# Mutating a minibinder against restriction endonuclease subunit R

A proline at the start of a helix is the landmark of this site, which extends along that helix and across the neighbouring strands. The target is restriction endonuclease subunit R from a Bacteroidota bacterium, possibly just one domain of it. All structures and outcomes here come from model predictions, not from experiments.

Target sequence: MFDALNFPSYSFQIQEADRKKMIFDVVRKKFVILTPEEWVRQHVLHHLIYDKAYSASLLAVETGIKFQGMIRRCDIVAYKNNEPYLLVECKAPHILLSPEVVAQIARYQSVLKVPYLFISNGIRHLCLKRNETGRIEMCEEIPHFL

Starting binder, 65 residues: MSEEEKEEREEVKEFYISFAFWFYRYFSKDPDYEAVGIEIGDDYVRVYLREKGKNEVFTFDFDEQ

The predicted pose of the binder on its target:
């Protein structure tokens, strides 16, 4: 059993196959291997869908986004108005969101002009937005989809 | 380079500069780190951090990839 995370409680479908725990991914509609990072990812997906009103059909998991002829791999992308709206990067709970980790994620994501970035190891969460003057600031929570 | 490409590169530059300043401010308030300085170059921004109680300074570069 994986540790409790700093999220609301959700109902997950967990089963065992070939001596490995599997968790149902509500976006990809299939069971995937339950790793510590996958535990975080599934919590973020449930949070988006059930607490923030994002539609599963507008979420993509472990996908690529093209920018300037290059493909950038993202853990979760939420789309709004046919554009990437929120990028999520998930880390396993034991990985601290240290300056090195945050800087690596920021450098990777800096070329994607997306309004919101959410970084989580399931215990600590960083939500960043690009405000009206183009400046990066923290927000208290992931924006409700509305 | 086209006008569209120049505008996109300037937008990316504005983004990583803004992110670097946020990064500097955020970790300057962290209980375990101190922000030592920030350097703005032609094609990068460099943030200098140190762990509190230690002498080693770490650098973090923000640029377009």
């Amino acid at each position: 059993m994986f540790d409790a995370l700093n999220f609301p409680s959700y109902s997950f479908q967990i089963q065992e196959a070939d001596r490995k725990k599997m968790i149902f991914d509500v976006v990809r509609k299939k069971f995937v291997i339950l790793t510590p990072e996958e535990w975080v990812r599934q919590h973020v997906l449930h949070h988006l869908i059930y607490d923030k009103a994002y539609s599963a059909s507008l979420l993509a998991v472990e996908t690529g986004i093209k920018f300037q002829g290059m493909i950038r791999r993202c853990d979760i992308v939420a789309y709004k108005n046919n554009e990437p709206y929120l990028l999520v990067e998930c880390k396993a709970p034991h990985i601290l969101l240290s300056p090195e980790v945050v800087a690596q994620i920021a450098r990777y994501q800096s070329v994607l002009k997306v309004p919101y970035l959410f970084i989580s190891n399931g215990i600590r969460h960083l939500c960043l937005k690009r405000n009206e003057t183009g400046r990066i600031e923290m927000c208290e929570e992931i924006p409700h989809f509305l | 380079m086209s006008e569209e490409e120049k505008e996109e590169r300037e937008e990316v530059k504005e983004f990583y500069i803004s992110f670097a300043f946020w990064f500097y401010r955020y970790f300057s308030k962290d209980p375990d780190y101190e922000a030592v300085g920030i350097e703005i170059g032609d094609d990068y921004v460099r943030v200098y951090l140190r762990e509190k109680g230690k002498n080693e300074v770490f650098t973090f570069d923000f640029d377009e990839q």

The binder's first helix lays F15, F19, W22, F23, Y26 and F27 against the target. Its third strand lies beside the target helix that begins at the landmark proline, P99. Every mutation is made in the binder, and each variant is compared with the baseline, the best design up to that point.

## E11D

Consider E11D. Does it raise, lower or preserve predicted binding? It preserves it, and the baseline stays.

In the binder's first helix, E11 packs against target K113 and forms a salt bridge with it. Aspartate, shorter by a carbon, loses the packing but keeps the bridge, which suggests that either acid can serve here.

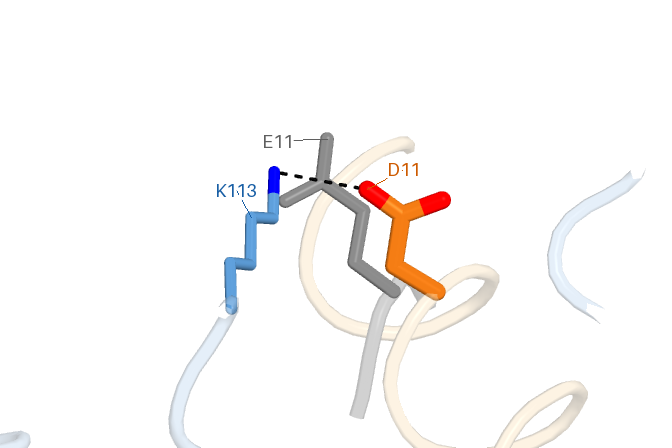
E11D beside target K113, with the old side chain in gray, the new one in orange and target residues in blue. Dashes in these pictures mark polar contacts in a single prediction; the text counts only contacts that most of the models share.

## F19R

Would you expect F19R to improve or spoil binding? It is predicted to spoil it badly.

Binder F19 sits midway along the helix, against target A106, L128 and I136. With arginine, the model finds no reliable arrangement of the complex. A likely reason is that these nonpolar neighbours offer nothing to offset the cost of burying a charge.

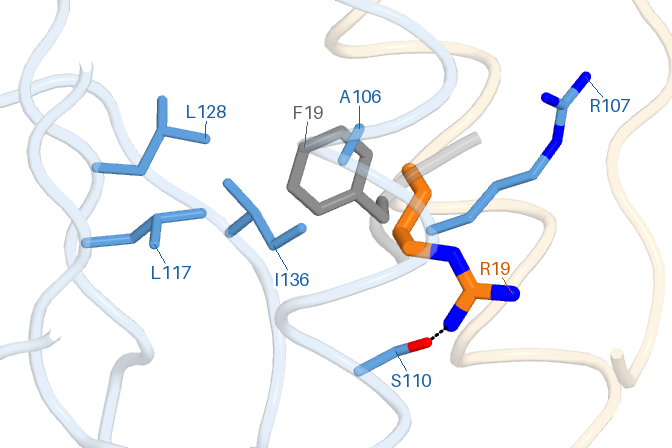
F19R with target A106, R107, S110, L117, L128 and I136.

## F19I

Someone claims that F19I binds better than the baseline. Do you agree? The model disagrees, predicting weaker binding.

Isoleucine keeps target I136 and touches S110, but loses A106 and L128. New contacts elsewhere, including a salt bridge from binder D30 to target R124, do not make up the difference. Nonpolar character alone seems insufficient: the patch apparently suits the reach of a phenyl ring.

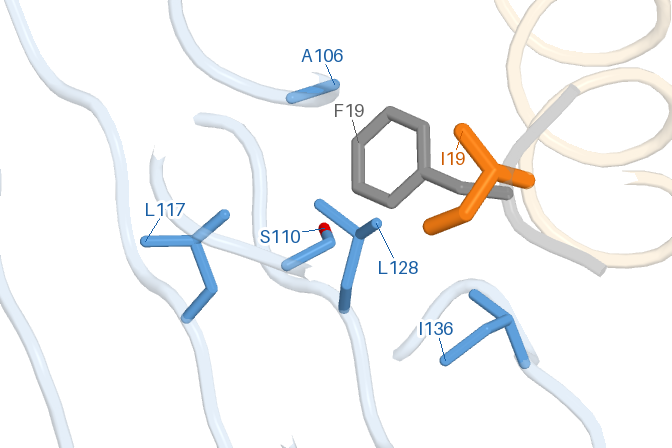
F19I with target A106, S110, L117, L128 and I136.

## F23V

Take F23V. Does predicted binding rise, fall or hold? It falls steeply.

One helical turn beyond position 19, binder F23 covers target P99, V102 and A103. The valine variant has no dependable docked structure. These small target side chains probably need a large partner to cover them, and valine is both short and a poor helix former.

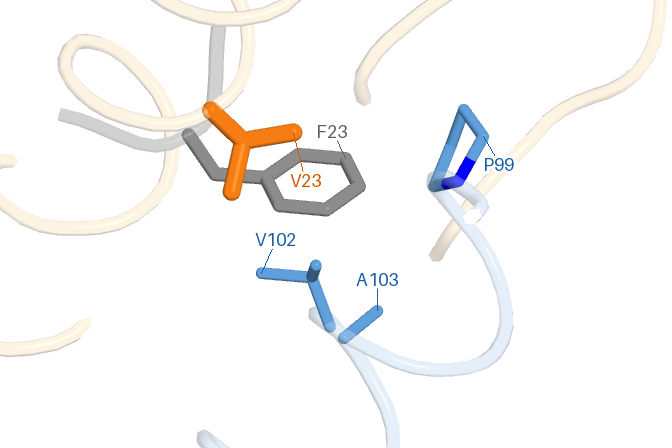
F23V with target P99, V102 and A103.

## E11Q+F15Y+Y33N+F60E

Do these mutations together tend to help or harm binding? The prediction is that they harm it greatly, leaving no credible complex.

In the baseline, binder E11 pairs with target K113, and F15 rests on target S110, R130 and I136. The binder's loop residue Y33 and strand residue F60 both touch target P99. Removing a charge pair while making the aromatic positions more polar could hurt in several ways, so no single mutation can be blamed.

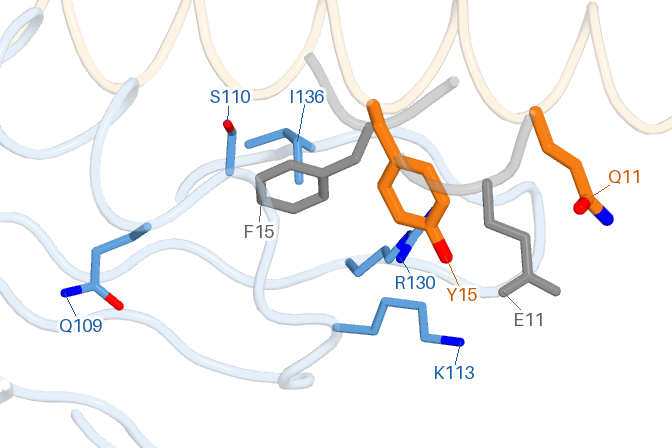
F15Y and E11Q, with the variant laid onto the earlier pose, near target Q109, S110, K113, R130 and I136.

## F15N+Y26L+F27M+D61Y

Suppose this variant is called the better binder. Agree or disagree? Disagree; its predicted binding is far worse.

The binder helix gives up the rings of F15, of Y26 (against target L126 and M138) and of F27 (against target S98, P99 and V102). Binder D61, whose backbone hydrogen-bonds to target R107, also changes. The model cannot place the variant with confidence. Lost aromatic surface is a plausible cause, though the effects cannot be separated.

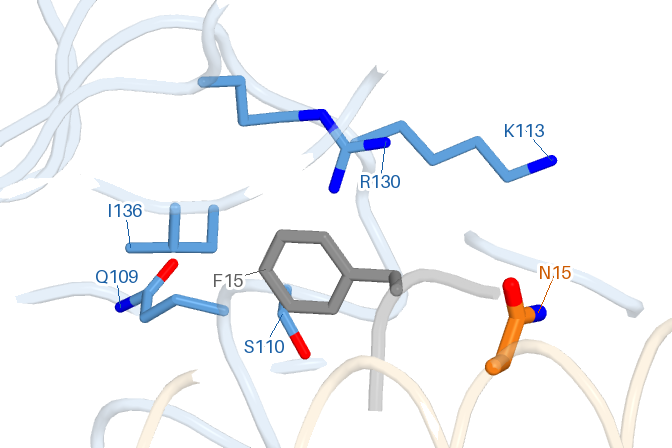
F15N with target Q109, S110, K113, R130 and I136.

## Y26I

Consider Y26I. Is predicted binding raised, lowered or preserved? It is raised, and this variant becomes the baseline.

Isoleucine keeps tyrosine's contact with target L126, gives up M138, and hydrogen-bonds through its backbone to target R124. The binder shifts: its R25 now covers target M138, its E14 meets target R135, and its W22 hydrogen-bonds to the backbone of target C127. The smaller side chain may help by letting the helix settle differently.

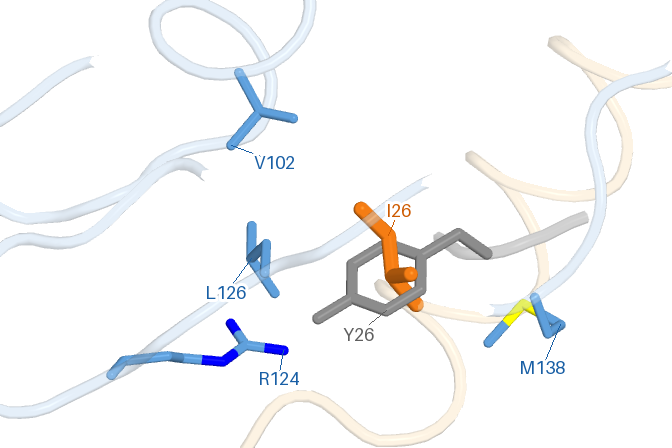
Y26I with target V102, R124, L126 and M138.

## F15V+S18E+I26L+F27H

Can you tell whether this combination improves or spoils binding? It is predicted to spoil it severely.

Binder F15 had covered target S110, R130 and I136, whereas valine only grazes R130. Glutamate at 18 loses serine's hydrogen bond to the target I136 backbone. Leucine at 26 keeps target L126 but drops the bond to R124, and histidine at 27 retains only target P99. The binder moves, and the damage may be shared among these losses.

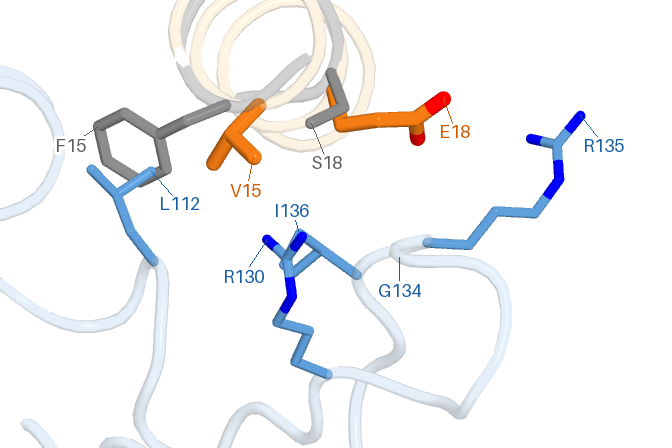
F15V and S18E, with the old binder laid onto the new pose, near target L112, R130, G134, R135 and I136.

## E11D+K13R+E14I+I26Y

The claim is that this variant beats the baseline. Is it so? No; predicted binding is about equal, and the baseline stays.

Binder position 11 switches its salt bridge from target R130 to K113, while position 13 has no lasting contact with either residue. Isoleucine at 14 trades a salt bridge with target R135 for packing on G134. Tyrosine at 26 regains target M138 and hydrogen-bonds to R124. Gains and losses may simply cancel.

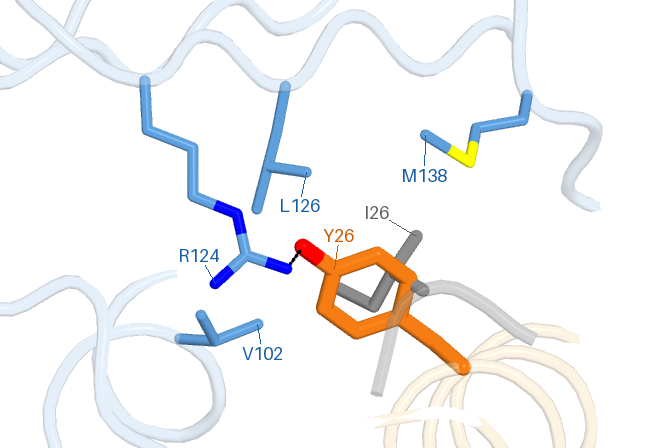
I26Y with target V102, R124, L126 and M138.

## S18M

Now take S18M. Does it raise, lower or preserve predicted binding? It lowers it sharply.

Binder S18 lies against target R135 and I136 and hydrogen-bonds to the I136 backbone. With methionine, no convincing complex emerges. A small hydroxyl seems well suited to this close approach to a strand, whereas methionine is bulkier and cannot donate the bond.

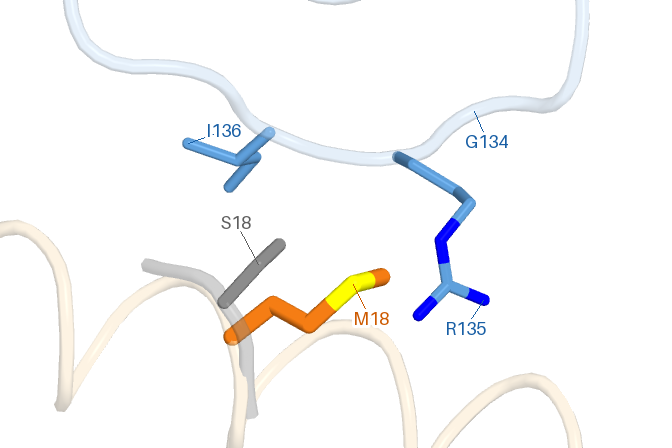
S18M with target G134, R135 and I136.

## E56L

Is E56L likely to improve or spoil binding? It is predicted to improve it, and joins Y26I in the baseline.

E56, in the binder's third strand, has no persistent target contact, and leucine only brushes target E100. Elsewhere, binder Y16 gains a hydrogen bond to target S110, and binder F58 replaces F60 against target E100. Removing a negative charge near E100 may ease the strand's approach, but direct contacts explain little.

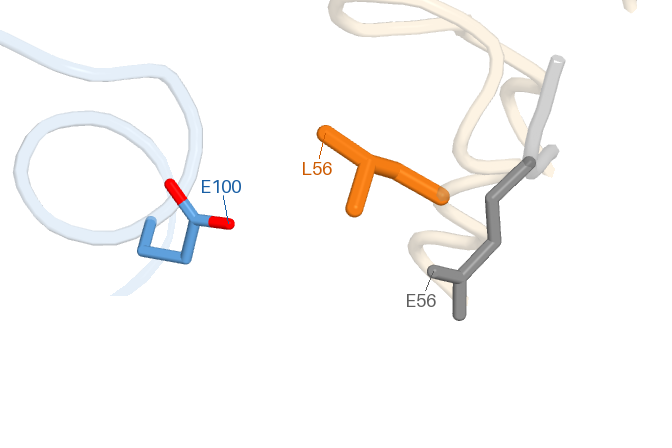
E56L near target E100, with the old binder laid onto the new pose.

## F60L

Someone says F60L is the better binder. Agree or disagree? Disagree; it is predicted to bind worse.

From the third strand, binder F60 packs against target A103 and R107. Leucine keeps only R107. Binder F58 also loses target A103, and the links from binder E11 and Y16 to target K113 and S110 disappear. The broad ring probably helps seat the strand against the target helix.

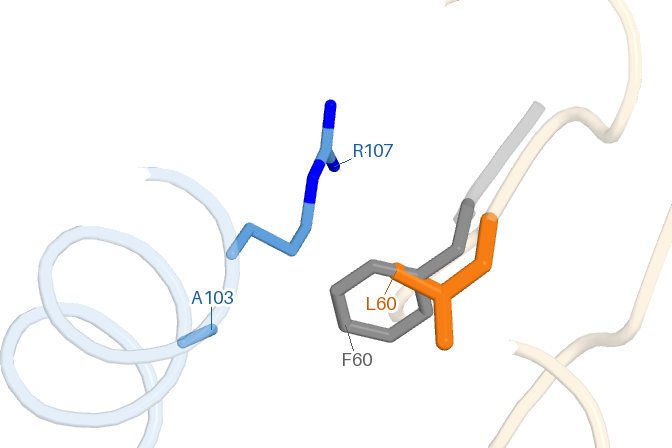
F60L with target A103 and R107.

## L56K

Consider L56K. Does predicted binding go up, go down or stay level? It goes down.

Lysine might seem a natural partner for target E100, yet it makes no stable contact, and leucine's light touch is gone. Binder Y16 loses its bond to target S110, and binder F19 loses target L128. Since leucine outperforms both charged residues, its advantage may lie in nonpolar character or in supporting the binder's strand.

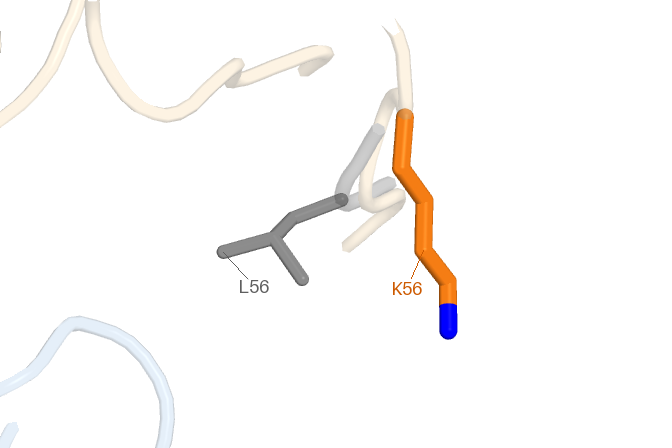
L56K, with the old binder laid onto the new pose and no target residue close enough to draw.

## Y33R

Would you say Y33R helps or harms binding? The model predicts serious harm.

Y33 reaches from a binder loop to pack against target P99. With arginine, the binder's placement becomes uncertain. Aromatic faces stack well on proline rings, and a flexible, charged side chain is probably a poor substitute.

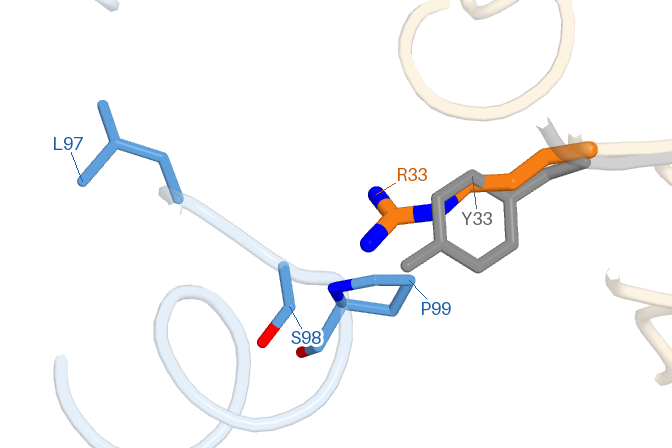
Y33R, with the variant laid onto the earlier pose, near target L97, S98 and P99.

## N55D

The claim is that N55D outdoes the baseline. Do you agree? The predictions do not; binding is about equal, and the mutation is not kept.

Position 55 lies in the binder's third strand, where neither asparagine nor aspartate holds a target contact. The added charge presumably faces solvent.

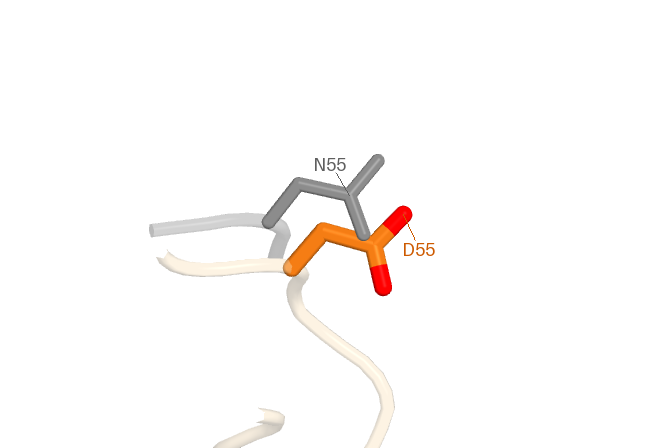
N55D, with no target residue close enough to draw.

## F27M

Take F27M. Does it raise, lower or preserve predicted binding? It lowers it greatly.

Binder F27 covers target S98, P99 and V102, where the target helix begins. The methionine variant yields no trustworthy complex. Methionine is hydrophobic and fairly long, but it lacks the flat, rigid face that this surface appears to favor.

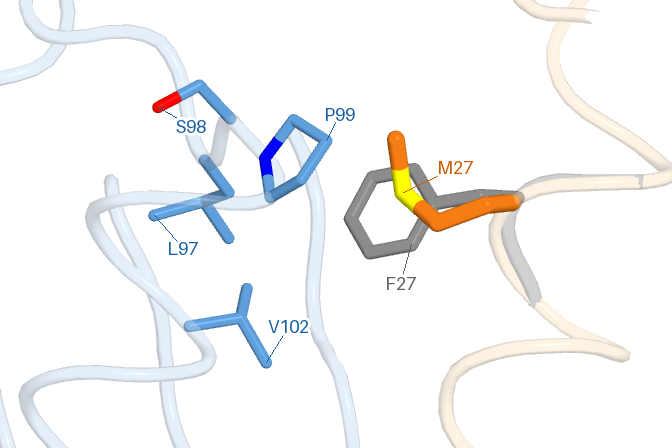
F27M, with the variant laid onto the earlier pose, near target L97, S98, P99 and V102.

## F27I

Does F27I tend to improve or spoil binding? It is predicted to spoil it badly.

Isoleucine replaces the same ring over target S98, P99 and V102, and again the model cannot settle on a complex. A branched chain does no better than a flexible one, which points to a need for ring shape or size.

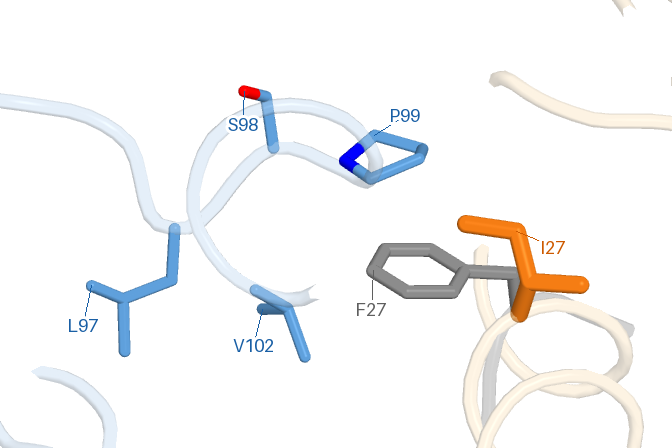
F27I, with the variant laid onto the earlier pose, near target L97, S98, P99 and V102.

## E11D+V12L+I26Y+F27W

Suppose this variant is said to bind better than the baseline. Agree or disagree? Agree; predicted binding improves, and it becomes the baseline.

Tryptophan at binder position 27 keeps target S98, P99 and V102 under a larger ring. Leucine at 12 reaches target S110, where valine had no steady partner. Tyrosine at 26 keeps target L126, adds M138 and hydrogen-bonds to R124, while aspartate at 11 maintains the bridge to target K113. Fuller packing may explain the gain, but no mutation can be credited alone.

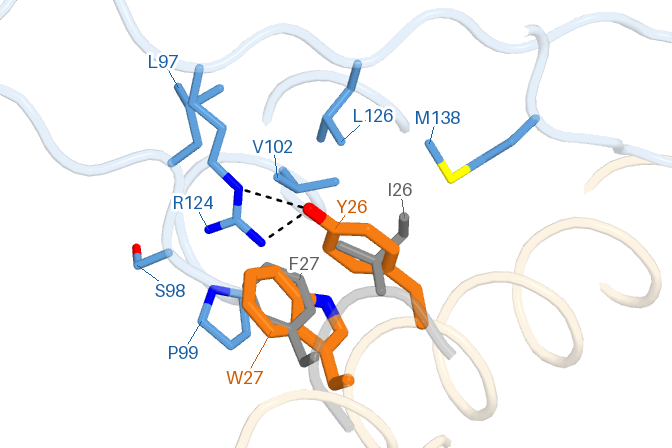
F27W and I26Y with target L97, S98, P99, V102, R124, L126 and M138.

## What this target wants from a binder

The best design is this last variant, predicted to bind far better than the start, with a confidently modelled interface. It carries E11D+V12L+F27W+E56L, and position 26 is tyrosine again.

Final binder: MSEEEKEEREDLKEFYISFAFWFYRYWSKDPDYEAVGIEIGDDYVRVYLREKGKNLVFTFDFDEQ

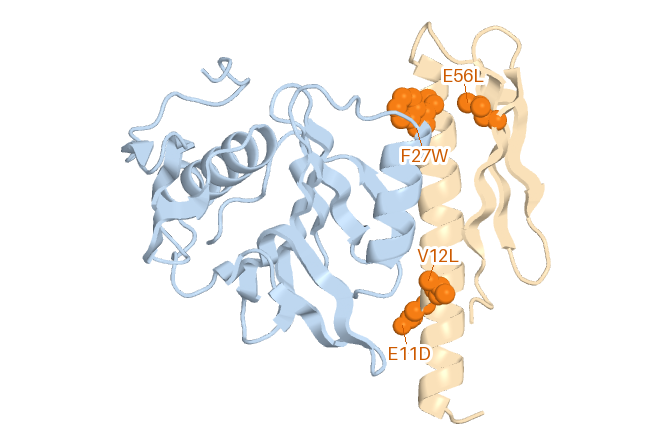
The whole final complex, with the target in pale blue, the binder in pale orange and side chains that differ from the start as orange spheres.

The predictions favor aromatic rings around target P99: binder F23, Y33, and phenylalanine or tryptophan at 27. They also favor phenylalanine at binder 19, against target A106, and at 60, against target A103 and R107. Binder F15 and W22 cover the target strands around I136, although F15 changes only in combinations and W22 is never mutated.

Beside the target I136 backbone, the model prefers a small hydrogen-bonding serine at binder 18. Either acid at binder 11 can pair with target K113, position 26 accepts isoleucine or tyrosine depending on context, and leucine is favored over a charge at 56.

The predictions argue against arginine at binder 19 or 33, bulk at 18, and aliphatic replacements for the rings at 19, 23, 27 and 60.